# A nanobody against ribosomal protein bL25

A tyrosine on a β-strand, flanked by hydrophobic side chains and polar loops, marked the site examined on large ribosomal subunit protein bL25 from Myxococcota. The binder was a 118-residue nanobody. All structures and binding outcomes described here were computed, and none was measured.

Target sequence: MELSKVSATARATKGKGPARRLRASGQIPAVTYGKGRAARSLAVSPEQVADVLQSERGVNSVIELEVDGKEKLNVLIGEYQYHPVTRRLLHADFIEVDLNDPVEVKVPLELTGKAQGVVMGGKLQQVFLEVPVRCVPTKIPTKILHDVTELQIEQQVSAADLKLPEGVEILLPPKKTLATIATDRRAKSAEDEGAEDEKKKK

Starting binder sequence: QVQLVETGGGLVQAGGSLRLSCATSGFTFSTAAMGWYRQAPGKERELVASINSRGITNYADSVKGRFTISRDNAKNTISLEMNSLKPDDTAVYYCNIVASFEDLPDNWGQGTQVTVSS

Residues are numbered sequentially along each chain, without an antibody numbering scheme. The central tyrosine was target Tyr33, which initially met binder residues from all three complementarity-determining regions (CDRs). Each step mutated the reference, meaning the best design up to that point.

## The surroundings of target Tyr33

The first step changed alanine 33 to methionine in CDR1, and serine 100 to glycine and phenylalanine 101 to tryptophan in CDR3. As a result, much predicted affinity was lost. The binder adopted a different pose, with Trp101 trading the old contact at target Gln81 for Leu90, His91 and a backbone hydrogen bond to Arg23. Position 33 still met target Tyr33, and position 100 still grazed His91. The added bulk may have forced the shift.

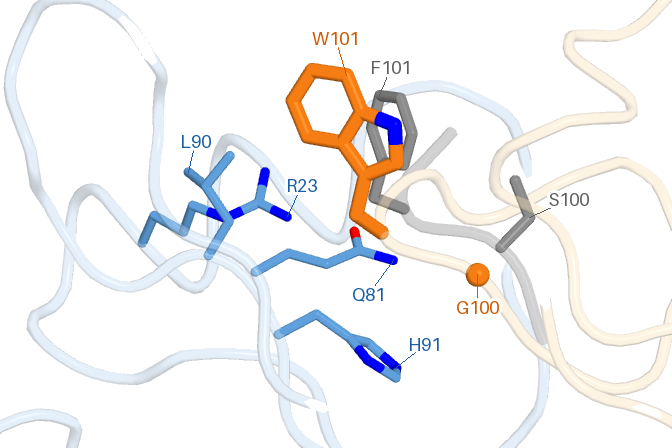
Phenylalanine 101 to tryptophan and serine 100 to glycine near target Arg23, Gln81, Leu90 and His91, with the old binder overlaid on the new pose (old side chains gray, new orange, target blue). The close-ups each come from a single predicted structure, whose polar contacts are dashed; a bond that most other predictions lack is treated as absent in the text.

For the variant combining serine 50 to tyrosine and isoleucine 56 to phenylalanine in CDR2 with aspartate 103 to glutamate in CDR3, predicted binding deteriorated sharply. No reliable complex emerged. Ser50 had rested on target Tyr33, Ile56 on Leu76, Ile95 and Val105, and Asp103 on Gly15 and Lys16. Two new rings may have overcrowded the interface.

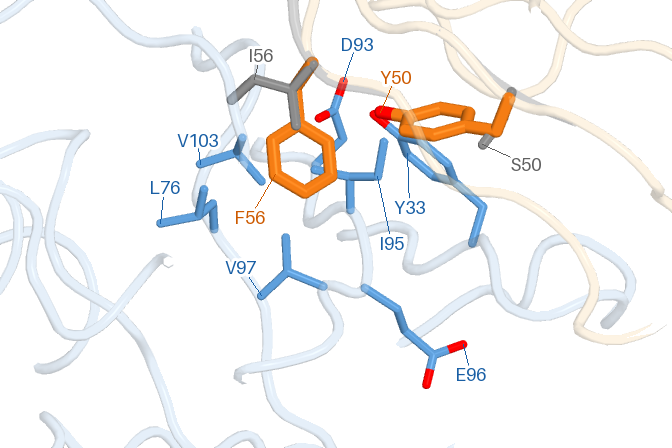
Isoleucine 56 to phenylalanine and serine 50 to tyrosine, overlaid on the earlier pose near target Tyr33, Leu76 and Ile95.

With asparagine 52 to glutamine installed in CDR2, the binder was expected to prove far inferior. Asn52 had only skimmed target Tyr33, Gly78 and Ile95. The longer glutamine pressed on the last two while binder Arg54 lost contact with Gly78, suggesting that one extra methylene disturbed the loop's fit.

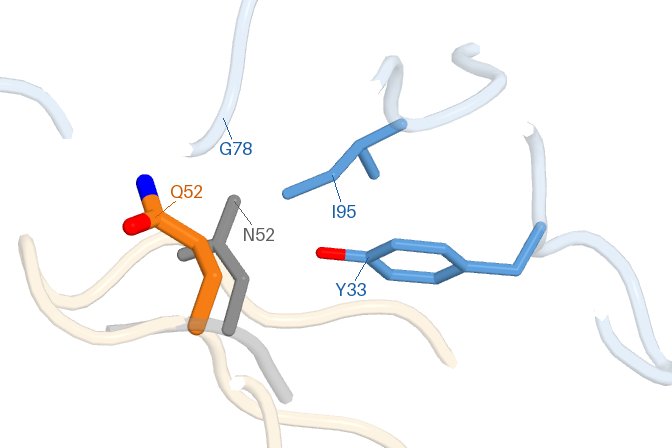
Asparagine 52 to glutamine beside target Tyr33, Gly78 and Ile95.

## The CDR2 footprint and its flanks

Threonine 57 to asparagine and tyrosine 59 to phenylalanine in CDR2, together with phenylalanine 101 to valine, were compared next, and predicted binding strongly favored the reference. Position 57 moved its faint contact from target Ile95 to Glu104, position 59 stayed marginal at Lys35, and Val101 kept Gln81 while adding His91. These modest changes did not explain the loss.

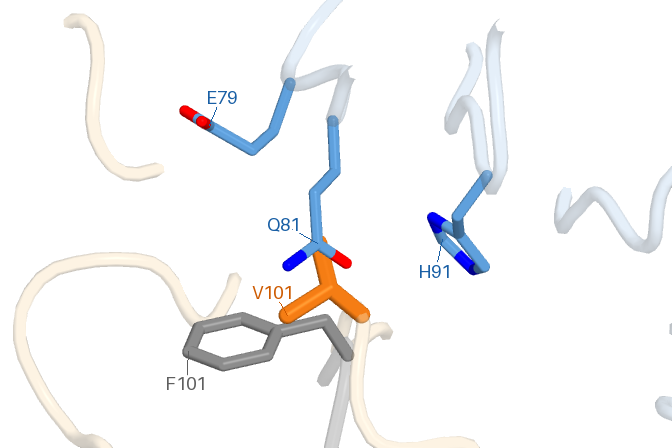
Phenylalanine 101 to valine near target Glu79, Gln81 and His91.

Once isoleucine 56 was changed to tryptophan, the binder was predicted to bind much less readily. The indole still covered target Leu76, Ile95 and Val105. However, binder Arg54 lost its hydrogen bonds to the backbone of target Val59 and Ile77, and binder Thr31 left Glu79. The large ring probably displaced its neighbors.

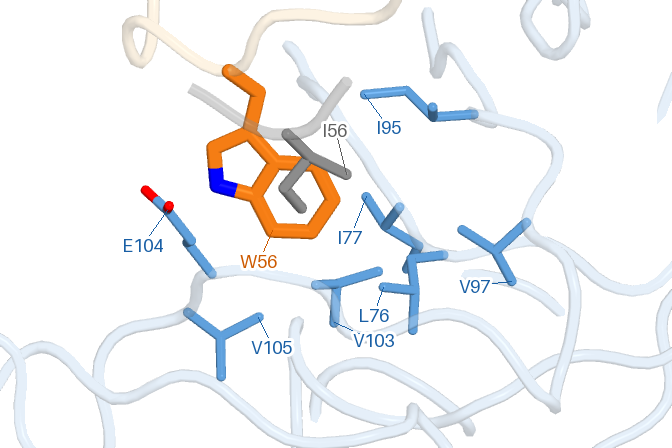
Isoleucine 56 to tryptophan among target Leu76, Ile95 and Val105.

Carrying arginine 54 to threonine in CDR2, the binder was expected to attach far less firmly. Its placement became uncertain. Arg54 had lain against target Val59 and Gly78, hydrogen bonding to Asn60 and to the backbone of Val59 and Ile77. Threonine presumably lacked both the reach and the multiple donors needed.

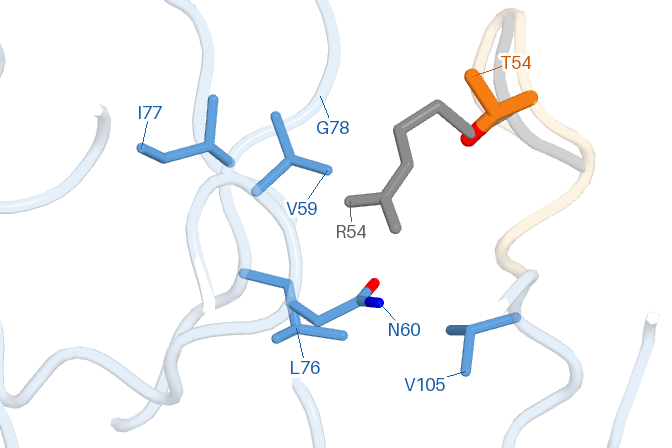
Arginine 54 to threonine, overlaid on the earlier pose near target Val59, Asn60, Ile77 and Gly78.

As a result of alanine 33 to phenylalanine, arginine 54 to valine and phenylalanine 101 to tyrosine, predicted affinity fell steeply. No dependable pose was found. Valine could make none of arginine's side-chain hydrogen bonds, which may have been enough, although larger groups facing target Tyr33 and Gln81 could also have contributed.

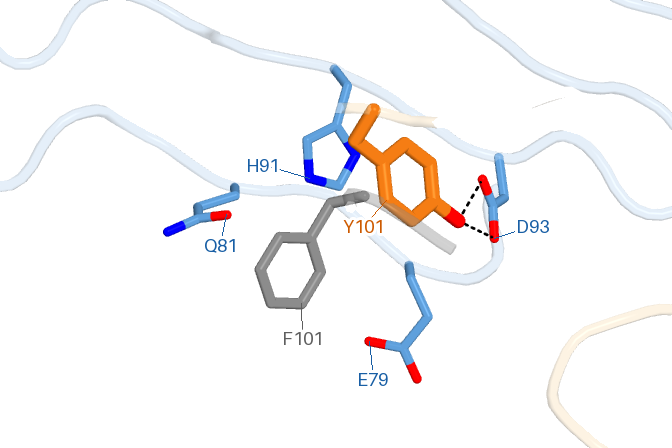
Phenylalanine 101 to tyrosine near target Glu79, Gln81, His91 and Asp93.

For the isoleucine 56 to glutamate variant, predicted binding worsened greatly. The complex could not be modelled with confidence. A carboxylate against target Leu76, Ile95 and Val105 would shed water without gaining a charged partner, a plausible cause.

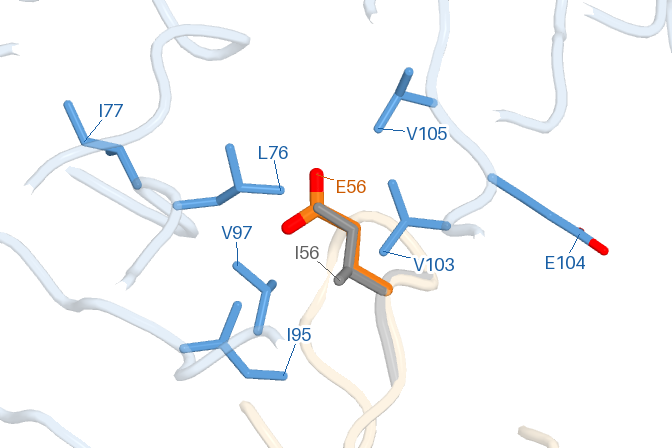
Isoleucine 56 to glutamate, overlaid on the earlier pose near target Leu76, Ile95 and Val105.

With threonine 31 to isoleucine (CDR1), asparagine 58 to methionine (CDR2) and valine 98 to isoleucine (CDR3) installed, the binder was predicted to be much poorer. Asn58 had hydrogen bonded to the backbone of target Lys35 and Glu96, whereas methionine merely touched Ile95. Position 31 moved from target Glu79 to Gln81, and Ile98 stayed on Tyr33. Binder Ile56 lost Leu76 and Ala99 lost Tyr33. New polar contacts from binder Asn52 and Asp103 evidently did not compensate.

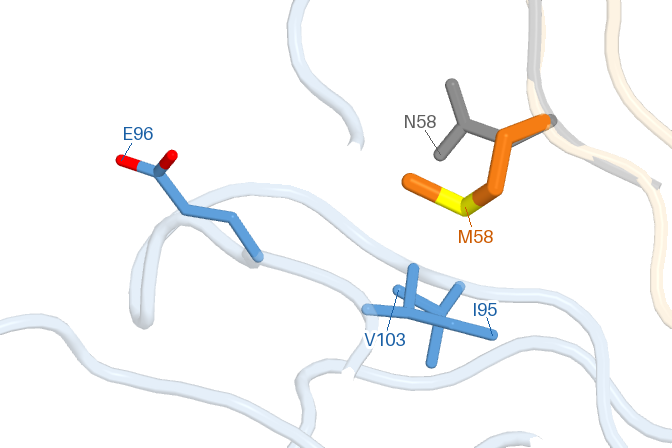
Asparagine 58 to methionine near target Ile95, Glu96 and Val103, with the old binder overlaid on the new pose.

## The strand face, from target Tyr33 to Glu79

When alanine 33 to methionine, serine 50 to aspartate and tyrosine 59 to phenylalanine were set against the reference, the reference held a wide advantage in predicted binding. The variant had no credible pose. Ala33 and Ser50 had both contacted target Tyr33, so extra bulk or a buried charge beside that ring may have been responsible.

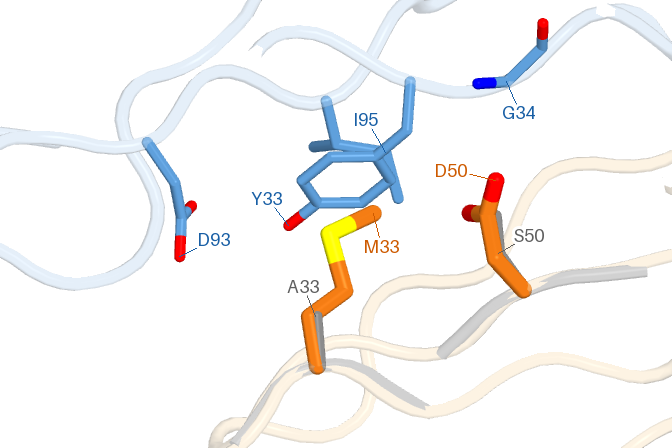
Alanine 33 to methionine and serine 50 to aspartate, overlaid on the earlier pose near target Tyr33, Asp93 and Ile95.

After serine 53 to aspartate in CDR2, the binder was computed to engage the target far less readily. Its position was unresolved. Ser53 had hydrogen bonded to target Glu79, and replacing that hydroxyl with a second carboxylate probably turned attraction into repulsion.

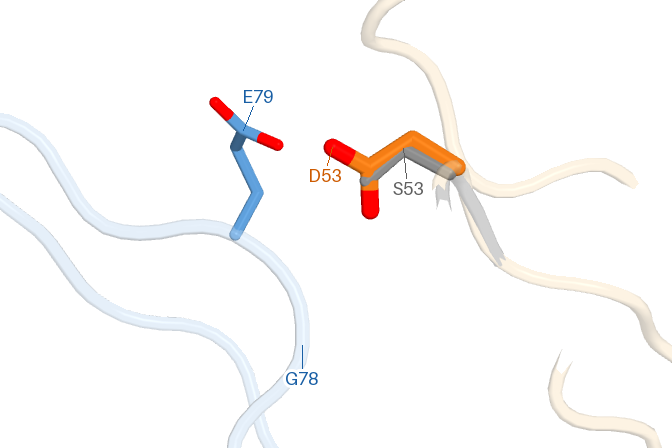
Serine 53 to aspartate, overlaid on the earlier pose beside target Gly78 and Glu79.

Carrying arginine 54 to glycine, the binder was predicted to hold much less firmly. Again no pose was trustworthy. Because glycine could hardly obstruct anything, the result pointed to the missing arginine bonds with target Val59, Asn60 and Ile77, perhaps compounded by a more flexible loop.

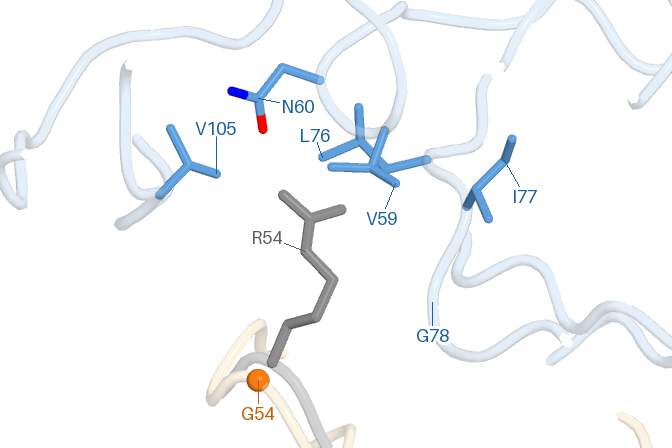
Arginine 54 to glycine, overlaid on the earlier pose near target Val59, Asn60 and Ile77.

As a result of isoleucine 56 to leucine, predicted affinity dropped substantially. Leucine kept target Ile95 but lost Leu76 and Val105. Binder Arg54 lost its bonds to Val59 and Asn60, and Thr31 left Glu79, although binder Asn52 bonded to the Gly78 backbone and Asp61 paired with Lys35. Since the two isomers differ only in branching, shape apparently mattered alongside hydrophobicity.

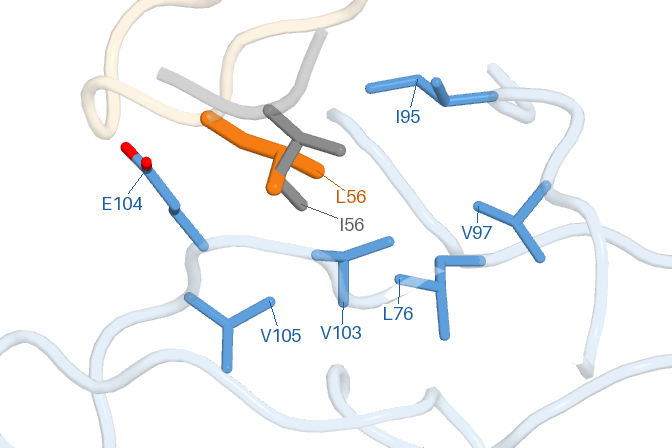
Isoleucine 56 to leucine among target Leu76, Ile95 and Val105.

For the variant with serine 53 to tryptophan, tyrosine 59 to methionine and serine 100 to tyrosine, modelled binding declined severely. No convincing complex formed. Positions 59 and 100 had made only glancing contacts, so a bulky ring replacing the hydroxyl at target Glu79 was the likeliest, though unisolated, cause.

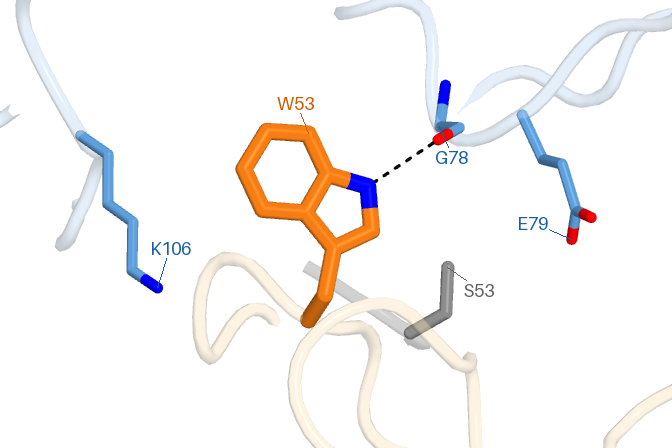
Serine 53 to tryptophan near target Gly78, Glu79 and Lys106.

With serine 50 to leucine installed, the binder was predicted to be superior. Serine had touched only target Tyr33, whereas leucine bridged Tyr33 and Ile95. Binder Asn52 gained a hydrogen bond to Tyr33, while framework Leu47 lost target Arg37. A moderately sized aliphatic group probably suited this nonpolar space better than a hydroxyl. This variant became the reference.

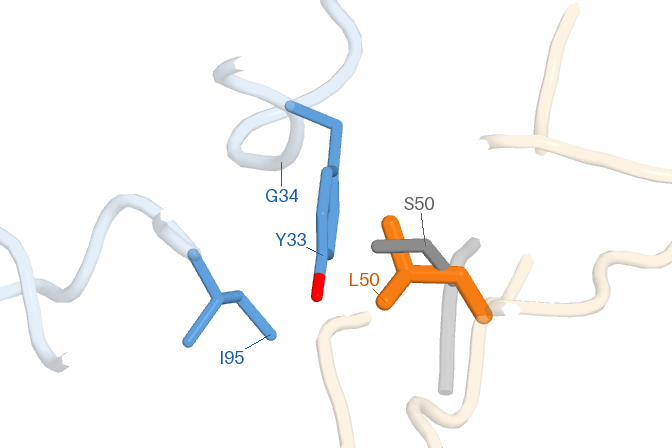
Serine 50 to leucine beside target Tyr33, Gly34 and Ile95.

## The CDR3 edge and the ends of CDR2

Leucine 50 to valine, phenylalanine 101 to valine and aspartate 103 to glutamine were then compared with that reference, and the advantage in predicted binding went to the variant. Val50 kept target Tyr33 but released Ile95. Phe101 had by now spread over target Glu79, Tyr80, Gln81, His91 and Ala92, of which valine retained Gln81 and His91. Position 103 exchanged Gly15 for a faint contact with Lys16. In the framework, binder Leu47 regained target Arg37 and Lys64 formed a salt bridge with Asp98.

Smaller side chains may have let the nanobody seat better, but no single mutation could be credited, and Val101 had also appeared in the much weaker fourth variant. All three were carried forward into the new reference.

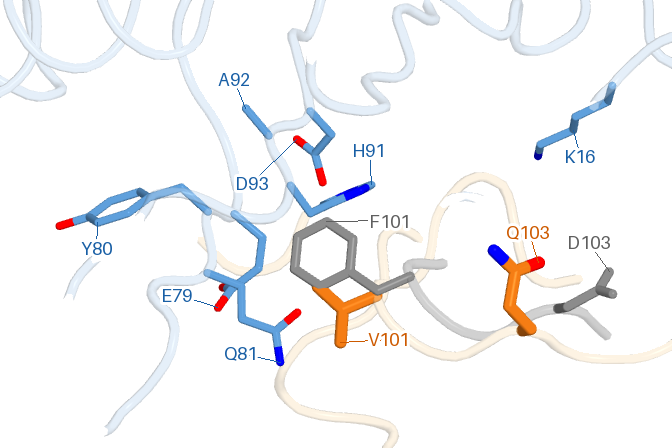
Phenylalanine 101 to valine and aspartate 103 to glutamine near target Lys16, Gln81 and His91.

Given tyrosine 59 to glutamine, the binder was predicted to bind about as before. Both side chains only brushed target Lys35 and Gly36, consistent with a peripheral position, and binder Asn58 added a contact with Lys35. The mutation was not retained.

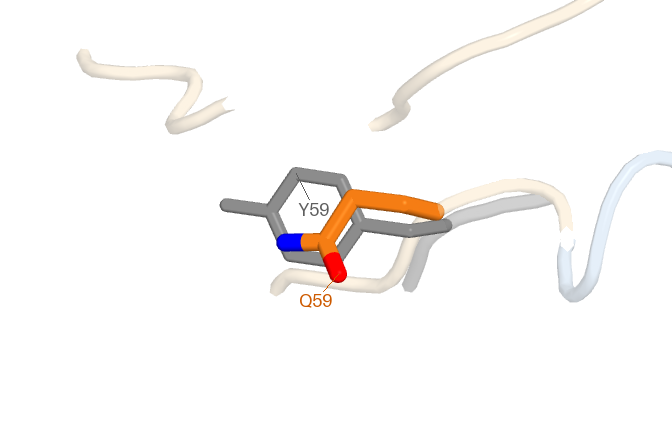
Tyrosine 59 to glutamine, with no target residue close enough to be drawn.

Carrying serine 53 to histidine, arginine 54 to serine and valine 98 to histidine, the binder was expected to attach far more weakly. No pose could be assigned with confidence. The mutations altered the partners of target Glu79 and Tyr33 and removed the arginine, whose loss had accompanied the same outcome in every earlier case.

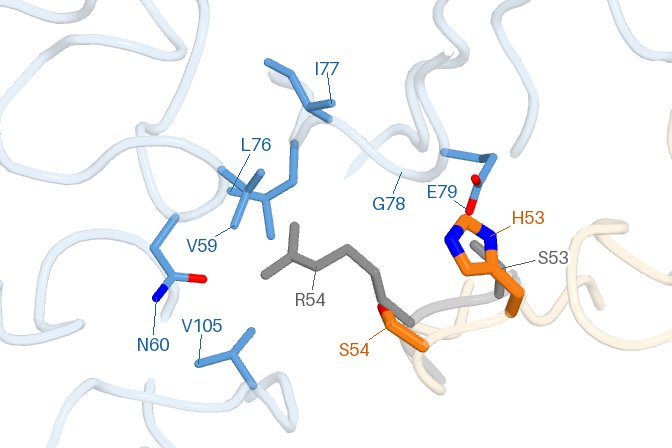
Arginine 54 to serine and serine 53 to histidine, overlaid on the earlier pose near target Val59, Asn60, Ile77 and Glu79.

## The interface as a whole

The best design came from the sixteenth step and differed from the start by Val50, Val101 and Gln103. Its interface was confidently modelled, and its predicted binding was far better than the starting binder's.

Final binder sequence: QVQLVETGGGLVQAGGSLRLSCATSGFTFSTAAMGWYRQAPGKERELVAVINSRGITNYADSVKGRFTISRDNAKNTISLEMNSLKPDDTAVYYCNIVASVEQLPDNWGQGTQVTVSS

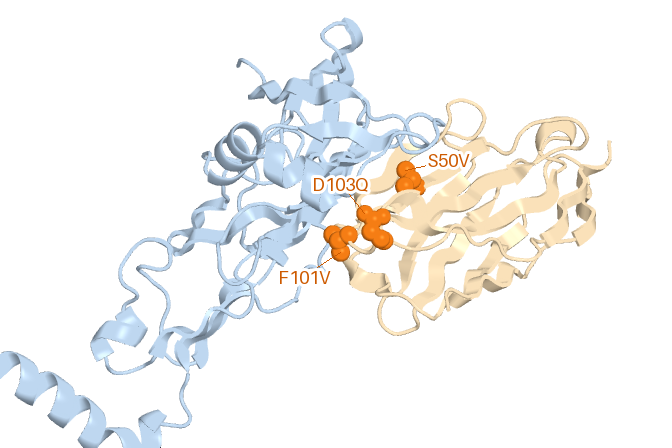
The final complex, with the target pale blue, the binder pale orange and side chains differing from the start as orange spheres.

The predictions favored an interface carried by CDR2. Position 54 called for arginine, reaching target Asn60 and the backbone of Val59 and Ile77. Position 56 called for isoleucine against target Leu76, Ile95 and Val105. Small polar residues completed the fit, with binder Ser53 bonding to Glu79, Asn52 to Tyr33 and, on less direct evidence, Asn58 to the backbone of Lys35 and Glu96.

Around target Tyr33, the predictions favored valine or leucine at binder position 50, beside compact Ala33, Val98 and Ala99. Valine at 101 and glutamine at 103 were supported only in combination, and position 59 tolerated glutamine. They argued against shortening Arg54, lengthening Asn52, changing the size or branching of Ile56, and placing acidic groups opposite target Glu79 or the hydrophobic patch.